Scientist: The target is the C-terminal domain-containing microcin J25-processing protein McjB from Streptomycetaceae: MSFPIVLPPAVHLRPRQFVLARSAGTLATRISASTPRLESALRRCLRGARRPSTVAEAEHAVLAVCTAHLRLGGTRACLPRSVAALLYCRAHGHAPALVLGIKPGTAQVHAWLEAEGRPAGEPSDPTRAYTPIVRYSPQENPKS

The starting binder is an antibody Fv, numbered sequentially along each chain: VH: EVQLLESGGDLIQPGGSLRLSCAASGVDLDDYDVSWVRQAPGKGLEWVSIILTTGGTHYADSVKGRFTISRDNSKNTLYLQMHSLRAEDTAVYYCARDDYYTDDDVWGKGTTVTVSS VL: DIVMTQSPSFLSASVGDRVTITCRASQGEEYDYAWYQQKPGKAPKLLIQAPTGSLSGVPSRFSGSGSGTEFTLTISSLQPEDFATYYCQQESFFSDTFGQGTKVEIK

Where do they meet?

Colleague: At a basic patch. Acidic binder residues face the target's Arg14, Arg16, Arg50 and Arg51, while the third heavy-chain loop lies against helices carrying target Gln17, Ala56 and His60. Nothing here has been made or tested; structures and outcomes alike are predictions.

Scientist: The first round pairs heavy-chain H58L with light-chain Y31L. Neither original residue has a steady target contact. How does the bound state respond?

Colleague: It is predicted to be greatly destabilised. No reliable pose emerges, and the contacts don't explain why.

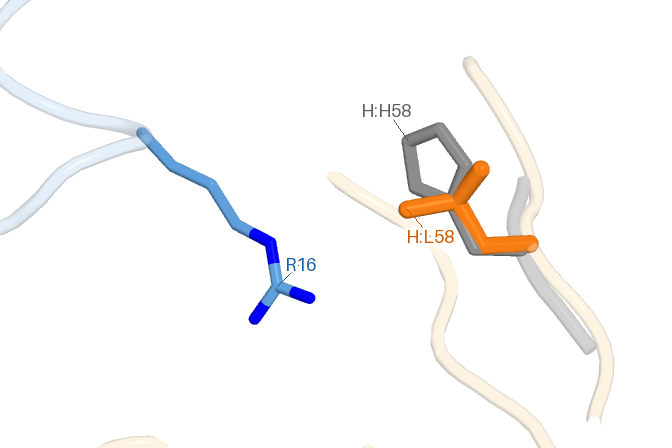
Heavy-chain H58L overlaid on the earlier pose, with the old side chain gray, the new one orange and target Arg16 blue. The close-ups each come from a single predicted structure, whose polar contacts are dashed; some don't hold up in repeat predictions, and the text doesn't count them.

Scientist: Take heavy-chain D28E/Y100V with light-chain S92P. The originals respectively pair with target Arg50, rest against Gln17 and hydrogen-bond through the backbone to Arg16. Better binder, worse or equivalent?

Colleague: Far worse in the prediction, with no convincing placement. Losing the aromatic ring or constraining the backbone with proline could each be responsible.

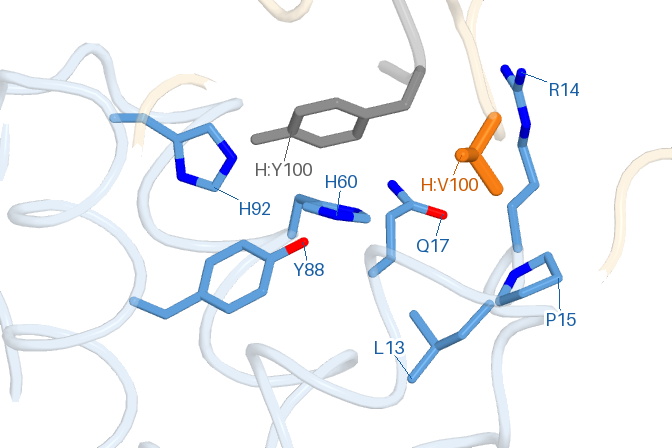
Heavy-chain Y100V overlaid on the earlier pose, near target Gln17, His60 and His92.

Scientist: What happens to binding with heavy-chain H58L/Y101V and light-chain F93V? The histidine has no steady partner, the tyrosine touches target Ala56 and His60, and the phenylalanine meets Arg16 and Val19.

Colleague: Predicted binding increases, making this the current lead. Heavy-chain Leu58 lies against target Arg16, and heavy-chain Val101 against target Ala56, Glu57 and His60. Light-chain Val93 shifts to target Pro15, while heavy-chain Tyr100 gains hydrogen bonds to target Gln17 and His94. Smaller side chains may let the loops settle, though no substitution can be credited alone.

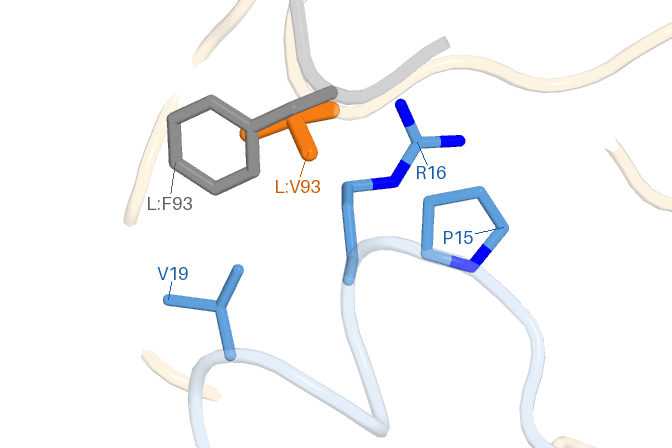
Light-chain F93V beside target Pro15, Arg16 and Val19.

Scientist: Consider heavy-chain I50V/Y100L with light-chain Q49G. The isoleucine grazes target Arg16, the tyrosine makes those bonds and rests on target His60 and His92, and the glutamine hydrogen-bonds to target Arg14. What is the impact?

Colleague: The modelled complex is strongly destabilised and has no dependable pose. Leucine lacks tyrosine's ring and hydroxyl, which may contribute.

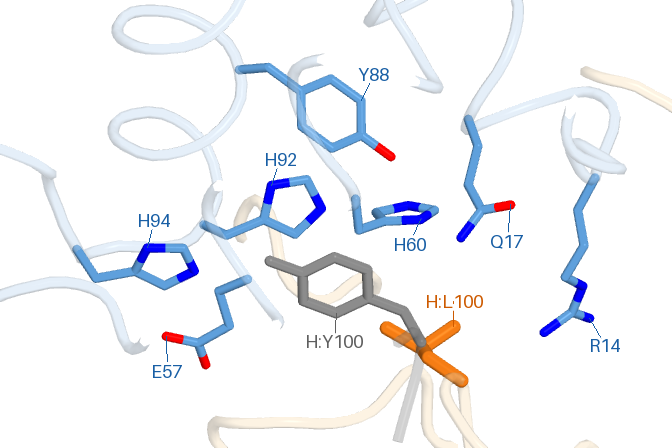
Heavy-chain Y100L among target Gln17, His60, His92 and His94.

Scientist: Evaluate heavy-chain L52E with light-chain Y31L/D32S. The leucine leans on target Arg16 and the aspartate on target Arg14; the tyrosine has no steady contact.

Colleague: A better predicted binder, which becomes the current lead. Heavy-chain Glu52 keeps the packing and adds a salt bridge to target Arg16, a plausible source of the gain, while light-chain Ser32 still touches target Arg14. Both first-round substitutions are now present, so their effect seems to depend on context.

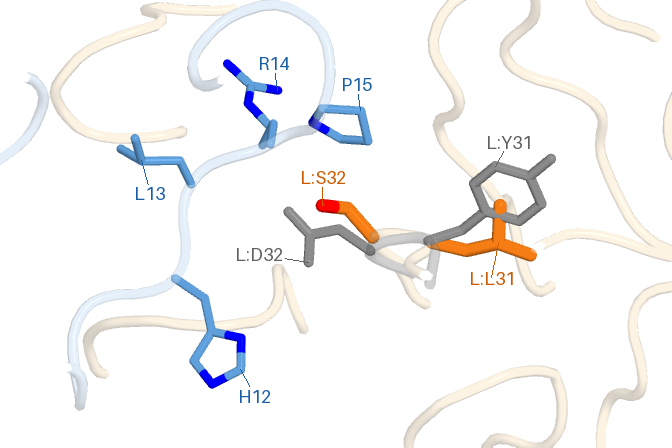
Light-chain Y31L/D32S near target His12, Arg14 and Pro15.

Scientist: Heavy-chain Asp31 forms salt bridges with target Arg50 and Arg51. What does D31Y do to binding?

Colleague: Computed binding decreases. The tyrosine rests on target Arg51, which heavy-chain Asp30 now pairs with, but heavy-chain Asp28 loses its bridge to target Arg50. Packing apparently cannot replace the charge.

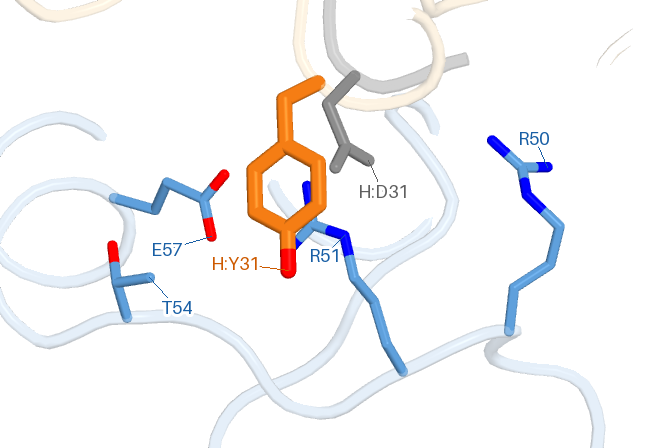
Heavy-chain D31Y beside target Arg50 and Arg51.

Scientist: How does heavy-chain T53S/Y100L affect the bound state? The threonine hydrogen-bonds to target His92, and the tyrosine contacts target Gln17, His60, His92 and His94.

Colleague: It is expected to be much less stable, with no trustworthy pose. Both substitutions trim residues meeting target His92, possibly loosening that region.

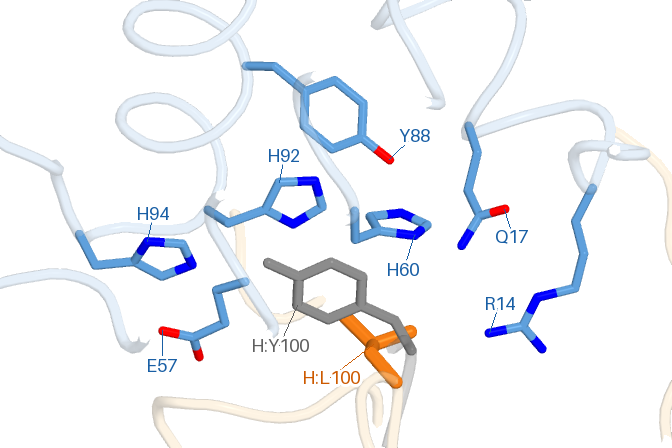
Heavy-chain Y100L overlaid on the earlier pose, with target Gln17, His60, His92 and His94.

Scientist: Heavy-chain D33G and light-chain D96S replace aspartates paired with target Arg14 and Arg16, respectively. Better, worse or equivalent?

Colleague: Worse, by prediction. Neither replacement holds a target contact. Light-chain Val93 gains contacts with target Pro15 and Arg16, apparently too little to offset the lost salt bridges.

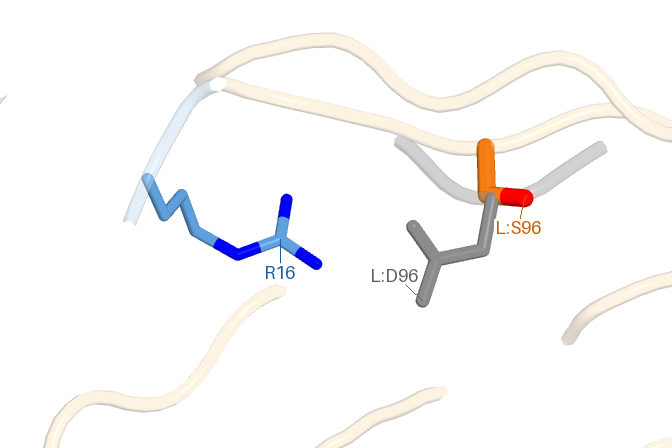
Light-chain D96S beside target Arg16.

Scientist: Heavy-chain Gly56 has no steady target contact. What happens with G56L?

Colleague: Predicted binding increases, and this becomes the current lead. The leucine only brushes target Arg16, so although the gain belongs to this substitution, the contacts hardly explain it.

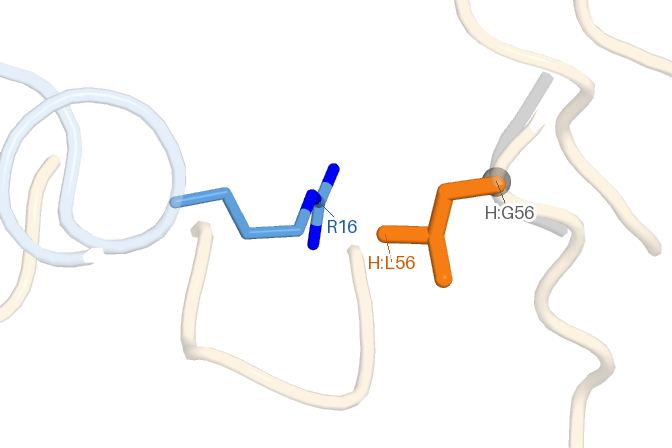
Heavy-chain G56L near target Arg16.

Scientist: Now heavy-chain Y100L/V101H with light-chain S92W. The tyrosine sits among the target's histidines and Gln17, the valine touches target Ala56, Glu57 and His60, and the serine has a backbone hydrogen bond to target Arg16. How does the complex fare?

Colleague: It is severely destabilised in the model, without a credible pose. The missing tyrosine or crowding from the larger replacements could be the cause.

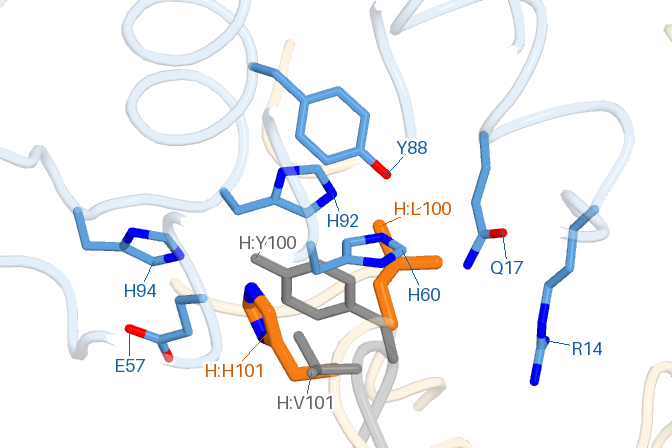
Heavy-chain Y100L/V101H with target Gln17, Glu57, His60 and His92.

Scientist: How do you rate heavy-chain D28N/D31T/Y100H? The first aspartate skims target Arg50, the second pairs with target Arg50 and Arg51, and the tyrosine sits as before.

Colleague: A far worse predicted binder, whose placement is uncertain. Charge facing the arginines is removed, and histidine may not reproduce tyrosine's reach; those effects can't be separated.

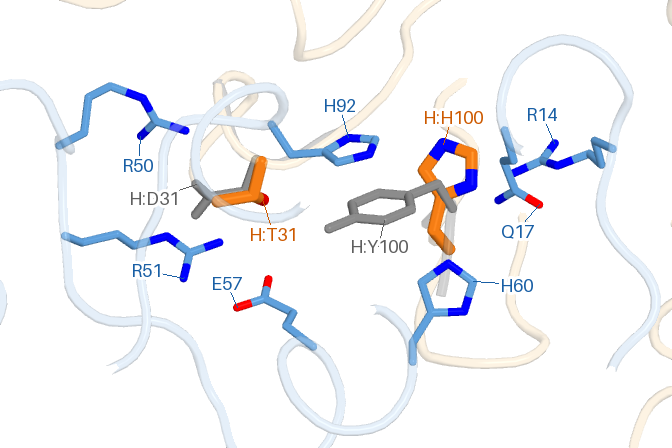
Heavy-chain D31T/Y100H overlaid on the earlier pose, with target Gln17, Arg50, Arg51 and His60.

Scientist: What about binding after heavy-chain D103N/D105Q? The first aspartate forms a salt bridge with target Arg14; the second has no steady partner.

Colleague: It is predicted to increase, giving a new current lead. Heavy-chain Asn103 scarcely reaches target Arg14, and heavy-chain Gln105 makes no lasting contact. The contacts don't explain the gain, though this acidic loop may benefit from less internal repulsion.

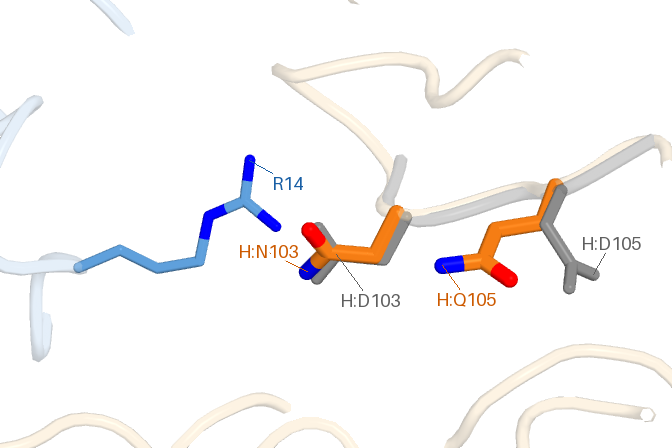
Heavy-chain D103N/D105Q with target Arg14.

Scientist: In light-chain P51V/S92D, the proline rests on target His12 and the serine has its backbone bond to target Arg16. What is the effect on the bound state?

Colleague: Its predicted stability is about the same, so the current lead stays. The valine additionally touches target Leu13 and Arg14, without evident benefit. The aspartate keeps the backbone bond, which presumably doesn't require serine.

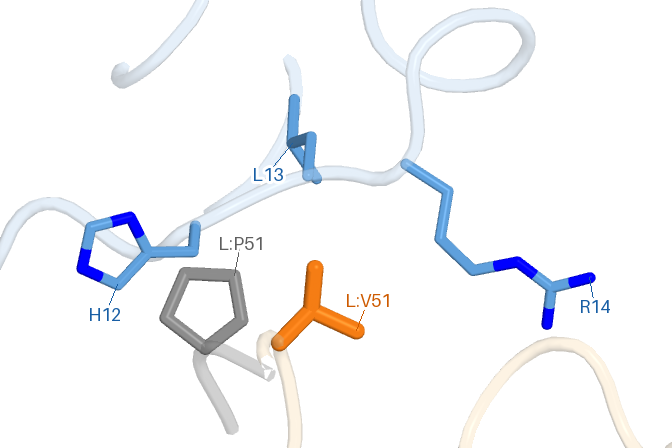
Light-chain P51V beside target His12, Leu13 and Arg14.

Scientist: Evaluate heavy-chain L56G/L58F with light-chain V93F. The leucines respectively graze and press against target Arg16, and the valine lightly touches target Pro15, Arg16 and Val19.

Colleague: A worse binder, as modelled. Both phenylalanines contact target Arg16, but that arginine loses its salt bridge with light-chain Asp96 and its packing with light-chain Glu91. The rings may displace it, and undoing heavy-chain G56L probably costs something too.

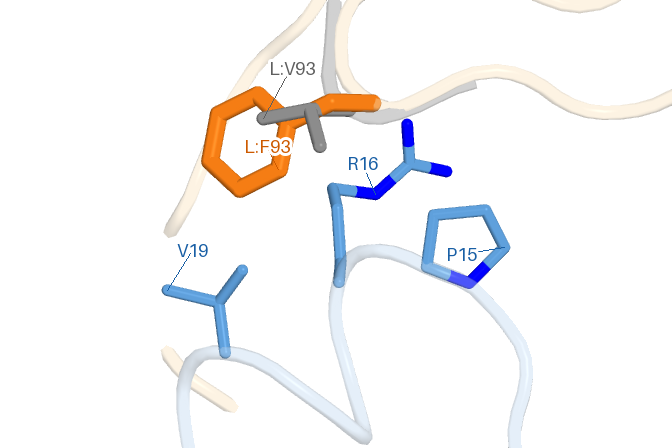
Light-chain V93F with target Pro15, Arg16 and Val19.

Scientist: Heavy-chain L56Q/D98S replaces the leucine grazing target Arg16 and an aspartate paired with target Arg14. What happens to binding?

Colleague: Predicted binding drops sharply, and the pose changes. The glutamine hydrogen-bonds to target Arg16 and lies against it, but the serine has no steady contact. The lost salt bridge may help fix the binder's orientation.

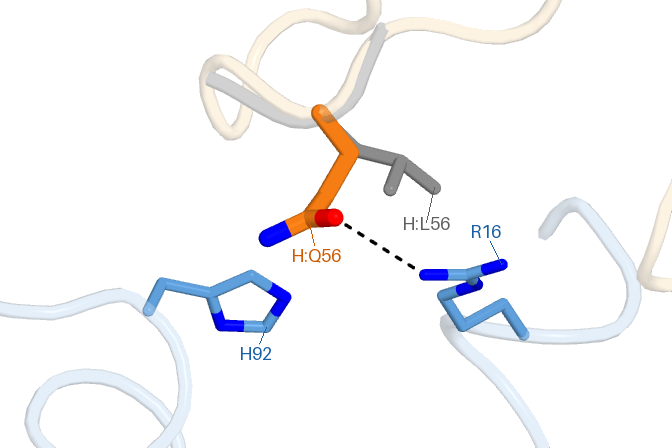
Heavy-chain L56Q with target Arg16 and His92, the old binder overlaid on the new pose.

Scientist: How would you characterise heavy-chain D31R/Y100W/N103L? The aspartate pairs with target Arg50 and Arg51, the tyrosine meets the target's histidines and Gln17, and the asparagine skims target Arg14.

Colleague: The bound state is predicted to be greatly destabilised. The new arginine sits close to target Arg51, probably repelling it. The tryptophan rests on target Gln17 without the tyrosine's hydrogen bonds, and the leucine touches target His12.

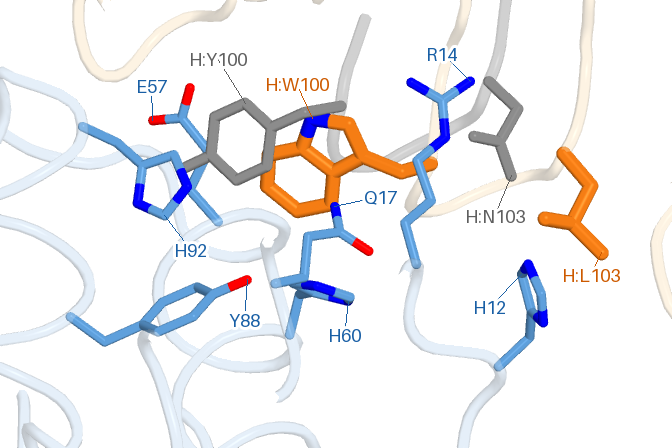
Heavy-chain Y100W/N103L with target His12, Arg14, Gln17 and His60.

Scientist: Which design is best overall?

Colleague: The one carrying heavy-chain L52E/G56L/H58L/Y101V/D103N/D105Q and light-chain Y31L/D32S/F93V. It is predicted to bind far better than the start, with a confidently modelled interface: VH: EVQLLESGGDLIQPGGSLRLSCAASGVDLDDYDVSWVRQAPGKGLEWVSIIETTGLTLYADSVKGRFTISRDNSKNTLYLQMHSLRAEDTAVYYCARDDYVTNDQVWGKGTTVTVSS VL: DIVMTQSPSFLSASVGDRVTITCRASQGEELSYAWYQQKPGKAPKLLIQAPTGSLSGVPSRFSGSGSGTEFTLTISSLQPEDFATYYCQQESVFSDTFGQGTKVEIK

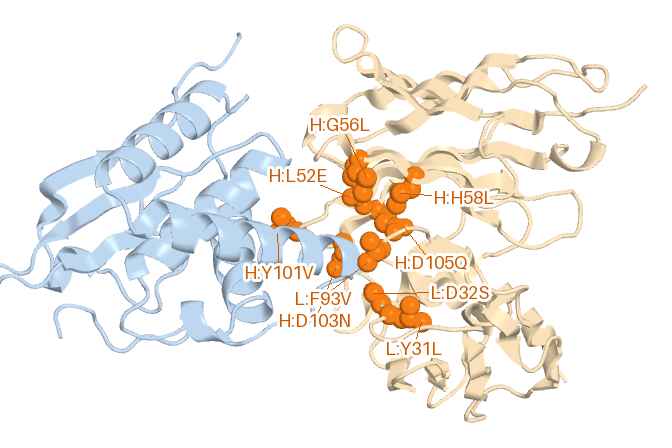
The whole final complex, with the target pale blue, the binder pale orange and side chains that differ from the start as orange spheres.

Scientist: What does this target want from a binder?

Colleague: The predictions favor well-placed carboxylates. Heavy-chain Asp28, Asp30 and Asp31 face the target's Arg50 and Arg51 loop. Heavy-chain Asp33 and Asp98 pair with target Arg14, heavy-chain Glu52 and light-chain Asp96 with target Arg16, and light-chain Glu91 with both. Acids seem unnecessary at heavy-chain 103 and 105.

They also favor heavy-chain Tyr100 among target Gln17, His60, His92 and His94. Every round replacing it fares far worse, although none changes it alone. Aliphatic side chains appear to suit the surrounding positions: leucine at heavy-chain 56 and 58, and valine at heavy-chain 101 and light-chain 93.

They argue against stripping the anchoring acids, placing positive charge beside target Arg51, or crowding target Arg16 with aromatic rings.